The starting design was a 76-residue minibinder that lay with its fourth helix across strands and loops of its target, a DUF3168 domain-containing protein from Bacillales. All structures and binding outcomes described here were computed rather than measured.

Target: MTPVMLMMALKEFLVKELADDAATIPAVHLGALPSKTAATRDDPVFPLIIIRPMEGDSDKDESRAQVKLLFGTQSEDDSGFIDVLNLMERVRILLMRQRIIDKKFRIEPDWKWKFLEDQPEPQWICQAVTTWTLPQIRQEVIL

Starting design: NSVRSLFSPEELYRDLVGLADSLPPEDEPVRQRLRAAARERLSPRAIFRTVREAVKQASRQDRLKLVLFIAYSFDD

Predicted starting complex, target first:
Amino acid sequence: MTPVMLMMALKEFLVKELADDAATIPAVHLGALPSKTAATRDDPVFPLIIIRPMEGDSDKDESRAQVKLLFGTQSEDDSGFIDVLNLMERVRILLMRQRIIDKKFRIEPDWKWKFLEDQPEPQWICQAVTTWTLPQIRQEVIL
Amino acid sequence: NSVRSLFSPEELYRDLVGLADSLPPEDEPVRQRLRAAARERLSPRAIFRTVREAVKQASRQDRLKLVLFIAYSFDD
């Protein structure tokens, strides 16, 4: 239930907040792998963000999900990696300032990021793993 | 520091074959390597290494597909 709602809320938030950027609005994608469909025959449009669910867990106190964000930019100059880092940093700031999206999904402060070892220049890809606290589904007590 | 798949093994093999099928004939050796890894049901770590090596050998235009597959499919 909640991972899909989180993904949709996150996409909506990022599209809205990034739309105010005068330069270029990133294409924001939910979970789709370009390599599996007819769309994979053409390169995706850059800049892009891919929202990828990783895993989730619940206990009696909390429900959590991990979401990977993939950031991609294309640059023809030698400083191309800077563009992808700047995109990622802007998203990090937006999320960490907002903290709670859709009034119910809270991003935790951890932000684990990396470049992939091999880059498909002139495209540059980095990723961040985020942790979210989700609403707990409570069973009603039936008397 | 282990590499793990974000998919079930069956999903990973299916996606790997799909990736191979998306590559053009000029990358036939890469296509064959990817399909062999799925056919032989290699571990997720072995598939990660196989695709990472394929990035180095693939034509320039196909490197993006391979890198995105790695980024989407694995957590390392």

The fourth helix reached from target P120 to target R52, and a loop near the binder's N-terminus met target R52, M54 and E55. Below, residues belong to the binder unless marked as the target's.

The first edit was V67T, where valine in the fourth helix rested against target P120. Our model suggested that it severely hindered recognition of the target. No reliable bound arrangement emerged. Threonine keeps valine's shape but trades a methyl for a hydroxyl, so polarity was probably the problem.

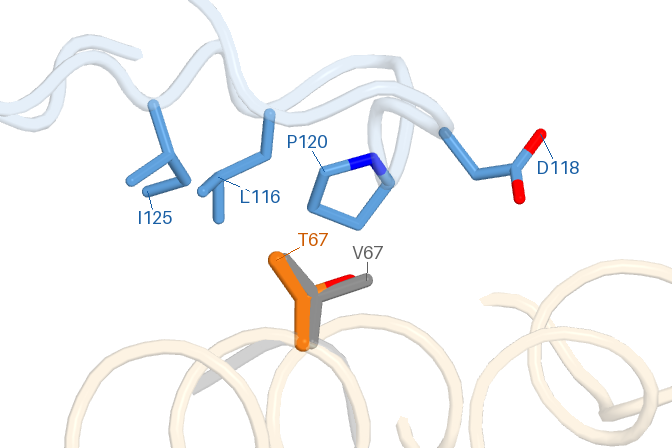
V67T near target L116, P120 and I125, with the old side chain gray, the new one orange and target residues blue. Throughout, dashed lines are the polar contacts of just the one model drawn; the description keeps to bonds found in a majority of the models.

F7Y changed a loop phenylalanine that lay against target R52. The prediction was that binding went up. Tyrosine hydrogen-bonded to that arginine, a plausible source of the gain, although D15 lost its salt bridge to target K36. F7Y was carried forward.

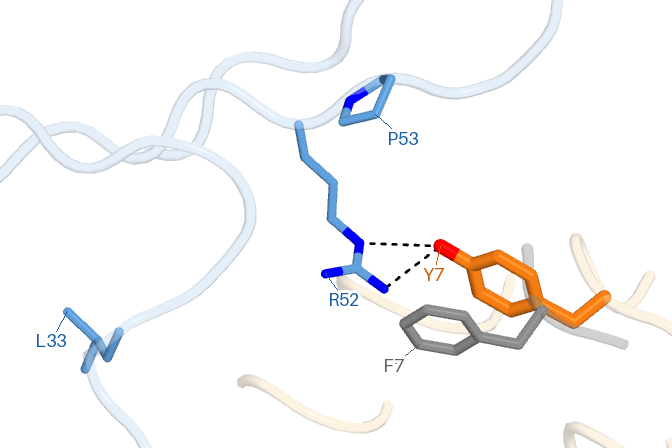
F7Y beside target L33, R52 and P53.

A71G altered an alanine that touched target L70 and made a backbone hydrogen bond with target K68. Modelled binding deteriorated sharply, leaving no dependable pose. Losing the methyl group may have both removed packing and loosened the helix.

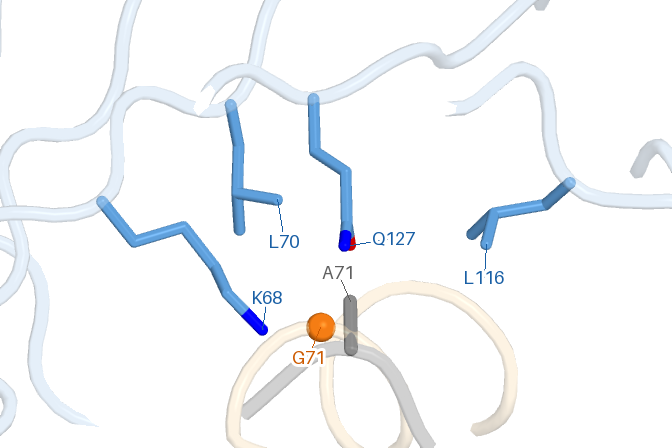
A71G with target K68, L70 and L116.

A71E and Y72W came together. Besides the A71 contacts, these put in play those of Y72, which touched target A32, I50, R52 and L70 and hydrogen-bonded with target L33 and R52. The predicted effect was weaker binding. The binder shifted, and glutamate formed salt bridges with target R52 and K68, while tryptophan lost target I50, L70 and both hydrogen bonds. The new charge pairs apparently could not compensate, but neither edit could be blamed alone.

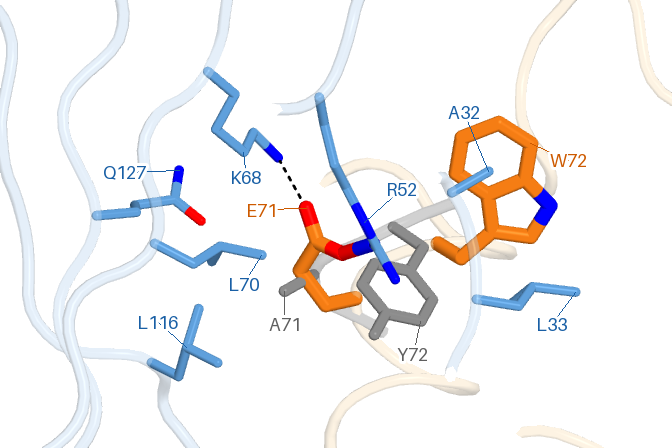
A71E and Y72W among target A32, L33, R52, K68 and L70.

V67Y returned to the valine against target P120. Computed binding fell below that of the best design so far. Tyrosine reached target L116, D118, Q119, P120 and I125, hydrogen-bonding to Q119, while binder R52 lost its salt bridge to target E117. The ring perhaps disturbed its neighbours: more contacts need not mean a better fit.

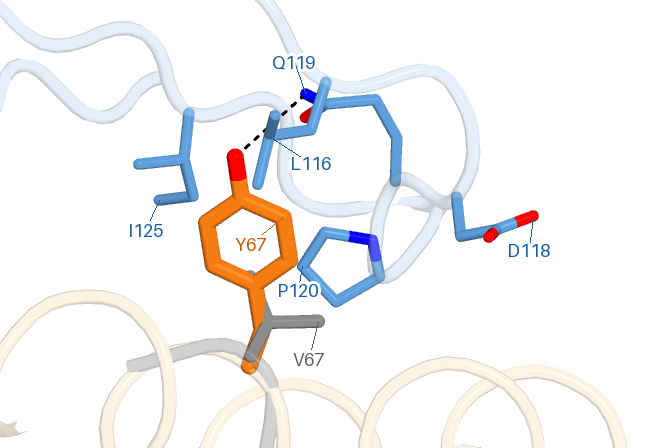
V67Y with target L116, D118, Q119, P120 and I125.

A71E was next paired with D75E, changing the alanine by target K68 and L70 and an aspartate that grazed target M54. If tested, this variant would be expected to finish far behind the best design so far. The model found no convincing placement. Glutamate may have been too large at 71, though the pairing left that unproven.

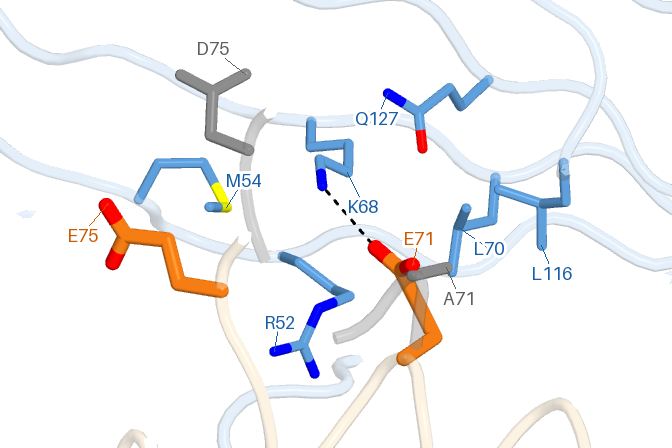
A71E and D75E near target R52, M54, K68 and L70.

V67Q put glutamine in place of the valine on target P120. The model suggested that recognition suffered badly, with no trustworthy pose. Together with threonine and tyrosine, this implied that the site preferred a compact, wholly nonpolar side chain.

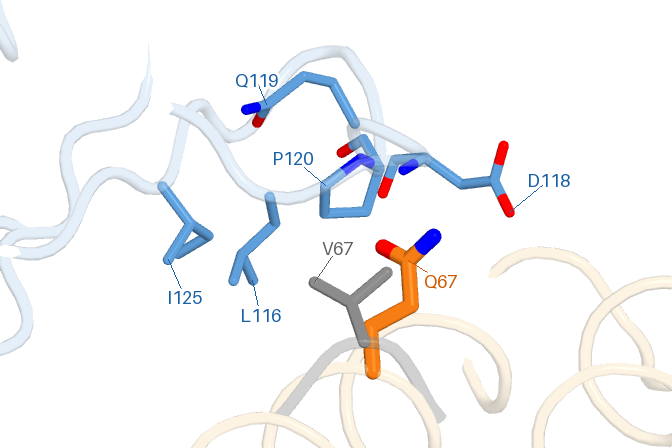
V67Q near target L116, P120 and I125.

R63Y replaced an arginine that also leaned on target P120. The computed call was that binding went steeply down. No bound arrangement was credible. A rigid ring may have fitted poorly where a flexible chain had lain, but the contacts did not settle the cause.

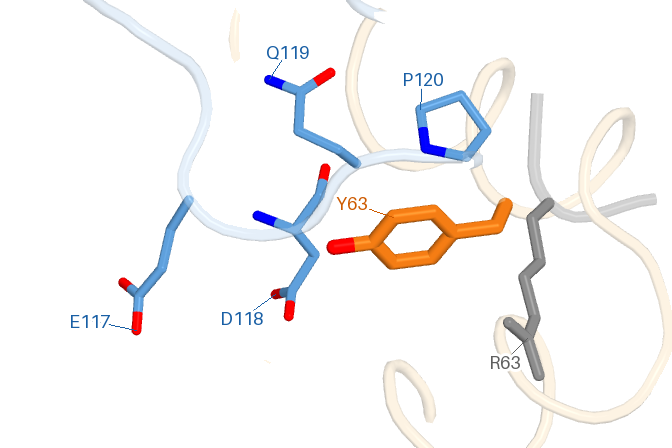
R63Y, with the variant laid onto the earlier design's pose, near target E117, D118 and P120.

L64A shortened a leucine that touched target P44, F46, P120 and I125. Predicted binding improved. Alanine met target F46, P120 and Q123, and L68 picked up target P44, so the smaller residue may have let the helix seat better. Y7 lost its hydrogen bond to target R52, suggesting that bond was dispensable. L64A was kept.

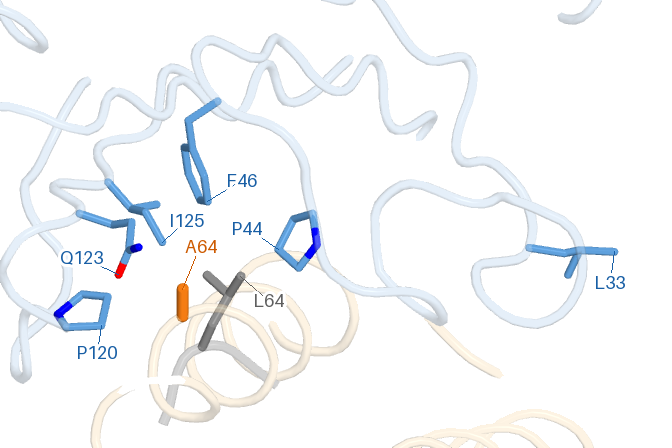
L64A among target P44, F46, P120, Q123 and I125.

G18D changed a first-helix glycine with no lasting target contact. In the model, binding became neither stronger nor weaker. Aspartate only brushed target K36, presumably too lightly to matter, and the edit was not kept.

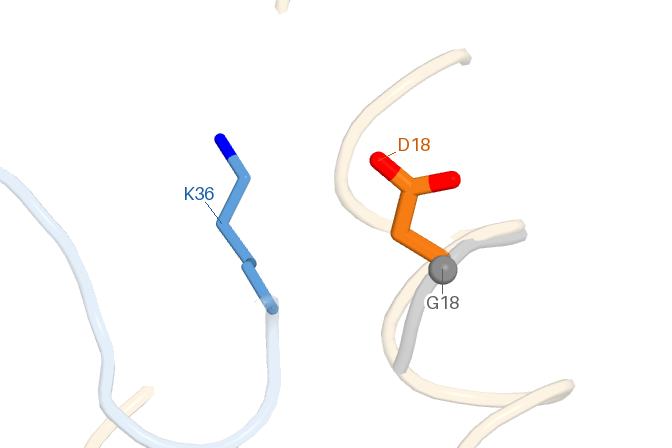
G18D near target K36.

L6Y was combined with Y72W. L6 had touched target R52 and M54, with a backbone hydrogen bond to the former. Y72 had touched target G31 through P34, I50, R52 and L70, also hydrogen-bonding to the backbone of target G31, A32 and L33. Modelled binding dropped relative to the best design so far. Y6 held no steady contact, and W72 lacked those loop hydrogen bonds and the packing on target P34 and I50. Either set of losses could have been responsible.

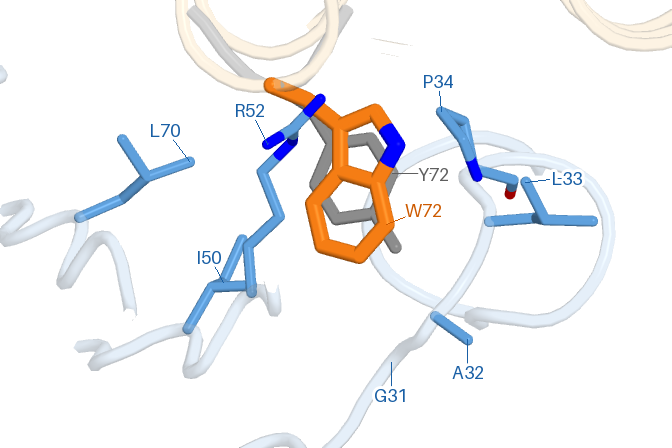
Y72W with target G31, A32, L33, I50, R52 and L70.

D15A and Y72L changed an aspartate touching target P34 and the same widely connected tyrosine. In a test, the pair would be expected to come out ahead of the best design so far. A15 made no steady contact. Leucine gave up the target's G31 to P34 loop but retained target I50, R52 and L70 and the backbone bond to target R52. The contacts did not explain the gain. Both edits were carried forward.

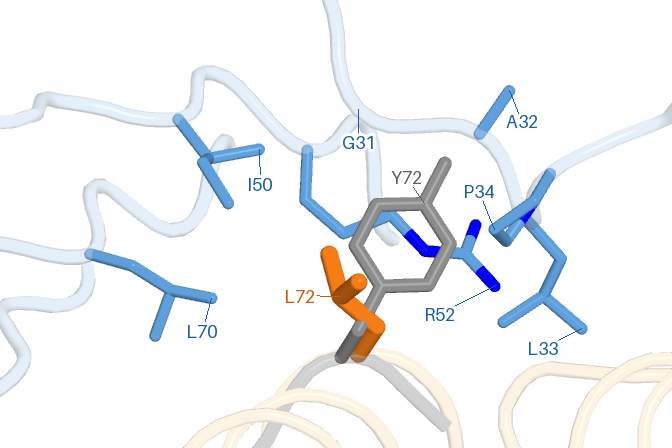
Y72L with target A32, L33, I50, R52 and L70.

L6D replaced the leucine lying on target R52 and M54. Our model suggested that this hindered recognition. Aspartate found no steady partner, the binder shifted, and R4 lost its salt bridge to target E55 and approached the like-charged target R52. Since tyrosine had also lost contact here, leucine's particular nonpolar shape probably helped anchor the loop.

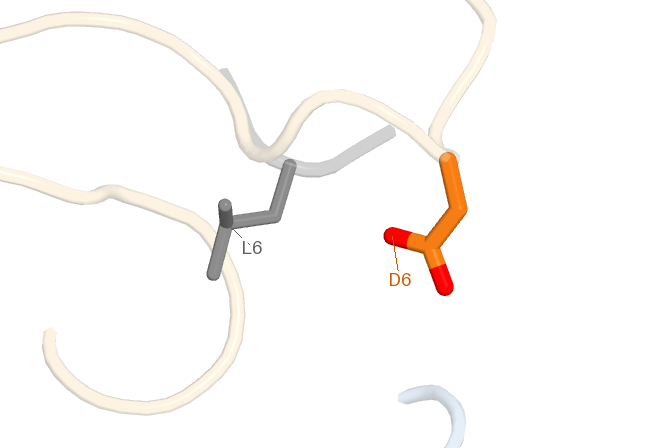
L6D, with the old binder laid onto the new pose and no target residue close enough to draw.

D21E lengthened a first-helix acid that had no regular target contact. The forecast for binding was flat. Glutamate likewise found no partner, which probably explained the indifference, and it was not adopted.

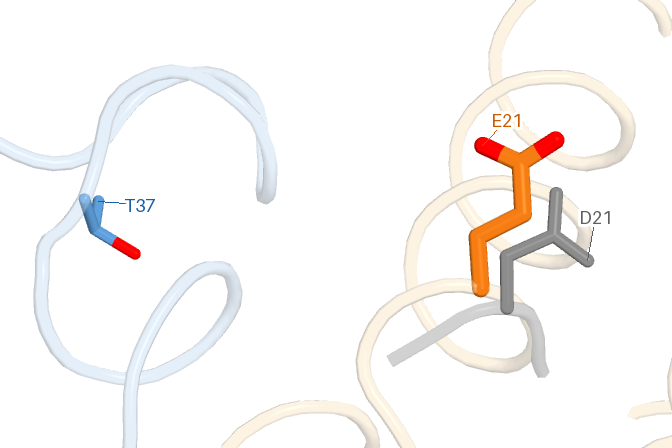
D21E near target T37.

A15Q and L72Y changed an alanine without steady contacts and the leucine on target I50, R52 and L70. Computed binding improved. Q15 still had no steady partner, while the restored tyrosine added target A32. Both were kept. The design now differed from the one that followed L64A only by D15Q, so the net gain over that design traced to position 15, for reasons the contacts did not reveal.

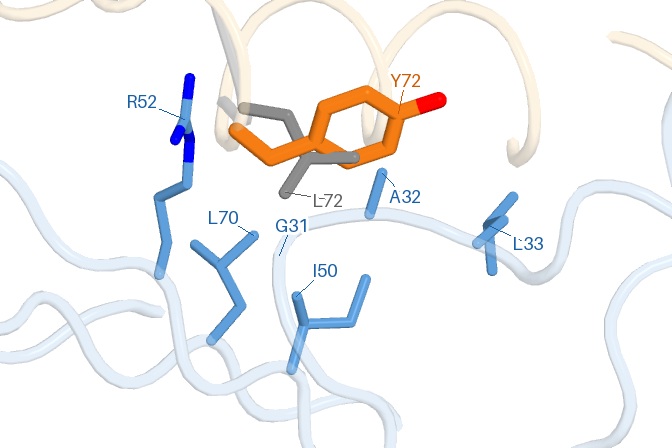
L72Y with target A32, I50, R52 and L70.

L68G removed a leucine side chain nestled among target L33, P44, L48 and I125. The predicted effect was much weaker binding, and no pose could be trusted. Glycine probably left this hydrophobic patch uncovered and may also have destabilized the helix.

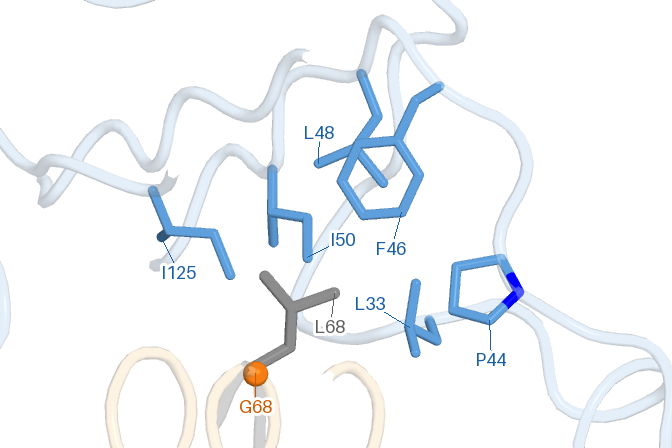
L68G, with the variant laid onto the earlier design's pose, among target L33, P44, L48 and I125.

T50V changed a third-helix threonine without a persistent target contact. Modelled binding held steady against the best design so far. Valine made no lasting contact either, so the lost hydroxyl presumably mattered little. The edit was not kept.

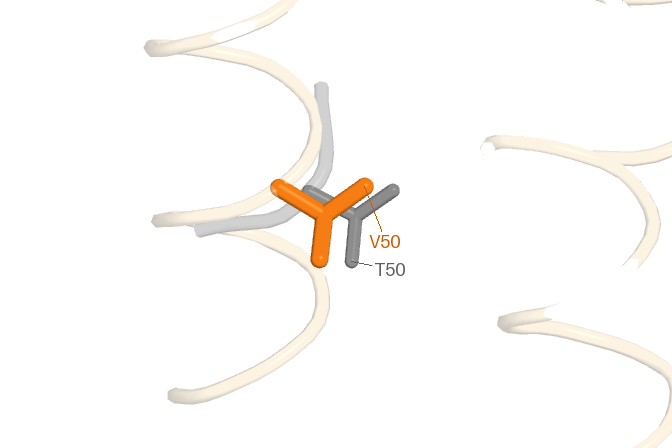
T50V, with no target residue close enough to draw.

The best design overall carried F7Y, D15Q and L64A. Its predicted binding was far better than that of the start, and its interface was modelled with confidence.

Final design: NSVRSLYSPEELYRQLVGLADSLPPEDEPVRQRLRAAARERLSPRAIFRTVREAVKQASRQDRAKLVLFIAYSFDD

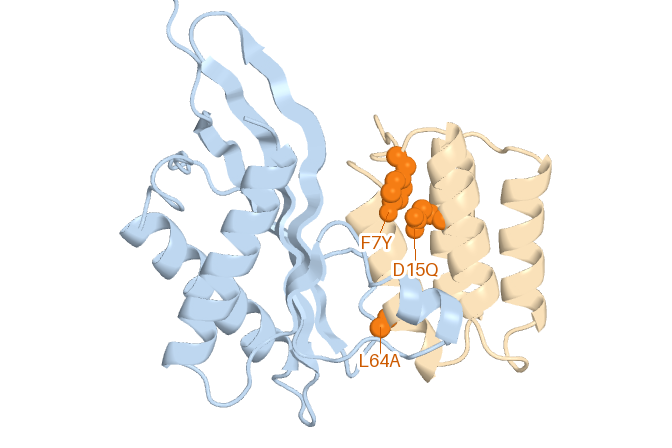
The final complex, with the target pale blue, the binder pale orange and side chains that differ from the start as orange spheres.

For this target, the predictions favored a closely fitted, mostly nonpolar face on the fourth helix. They favored small alanine at 64 by target F46 and P120, valine at 67 against target L116, P120 and I125, leucine at 68 among target L33, P44, L48 and I125, and alanine at 71 by target K68 and L70. Position 72 covered target I50, R52 and L70 with either tyrosine or leucine. Around this core, the preferred residues were leucine at 6 on target M54, tyrosine at 7 on target R52, arginine at 63 on target P120, and glutamine rather than aspartate at 15. Salt bridges from R4, R52 and D76 to target E55, D118 and K114, respectively, edged the interface but were never probed directly.

The predictions argued against polar or bulky residues at 67, glycine at 68 or 71, tyrosine at 63 and aspartate at 6. Glutamate at 71, tryptophan at 72 and tyrosine at 6 were also suspect, though each appeared only in paired edits.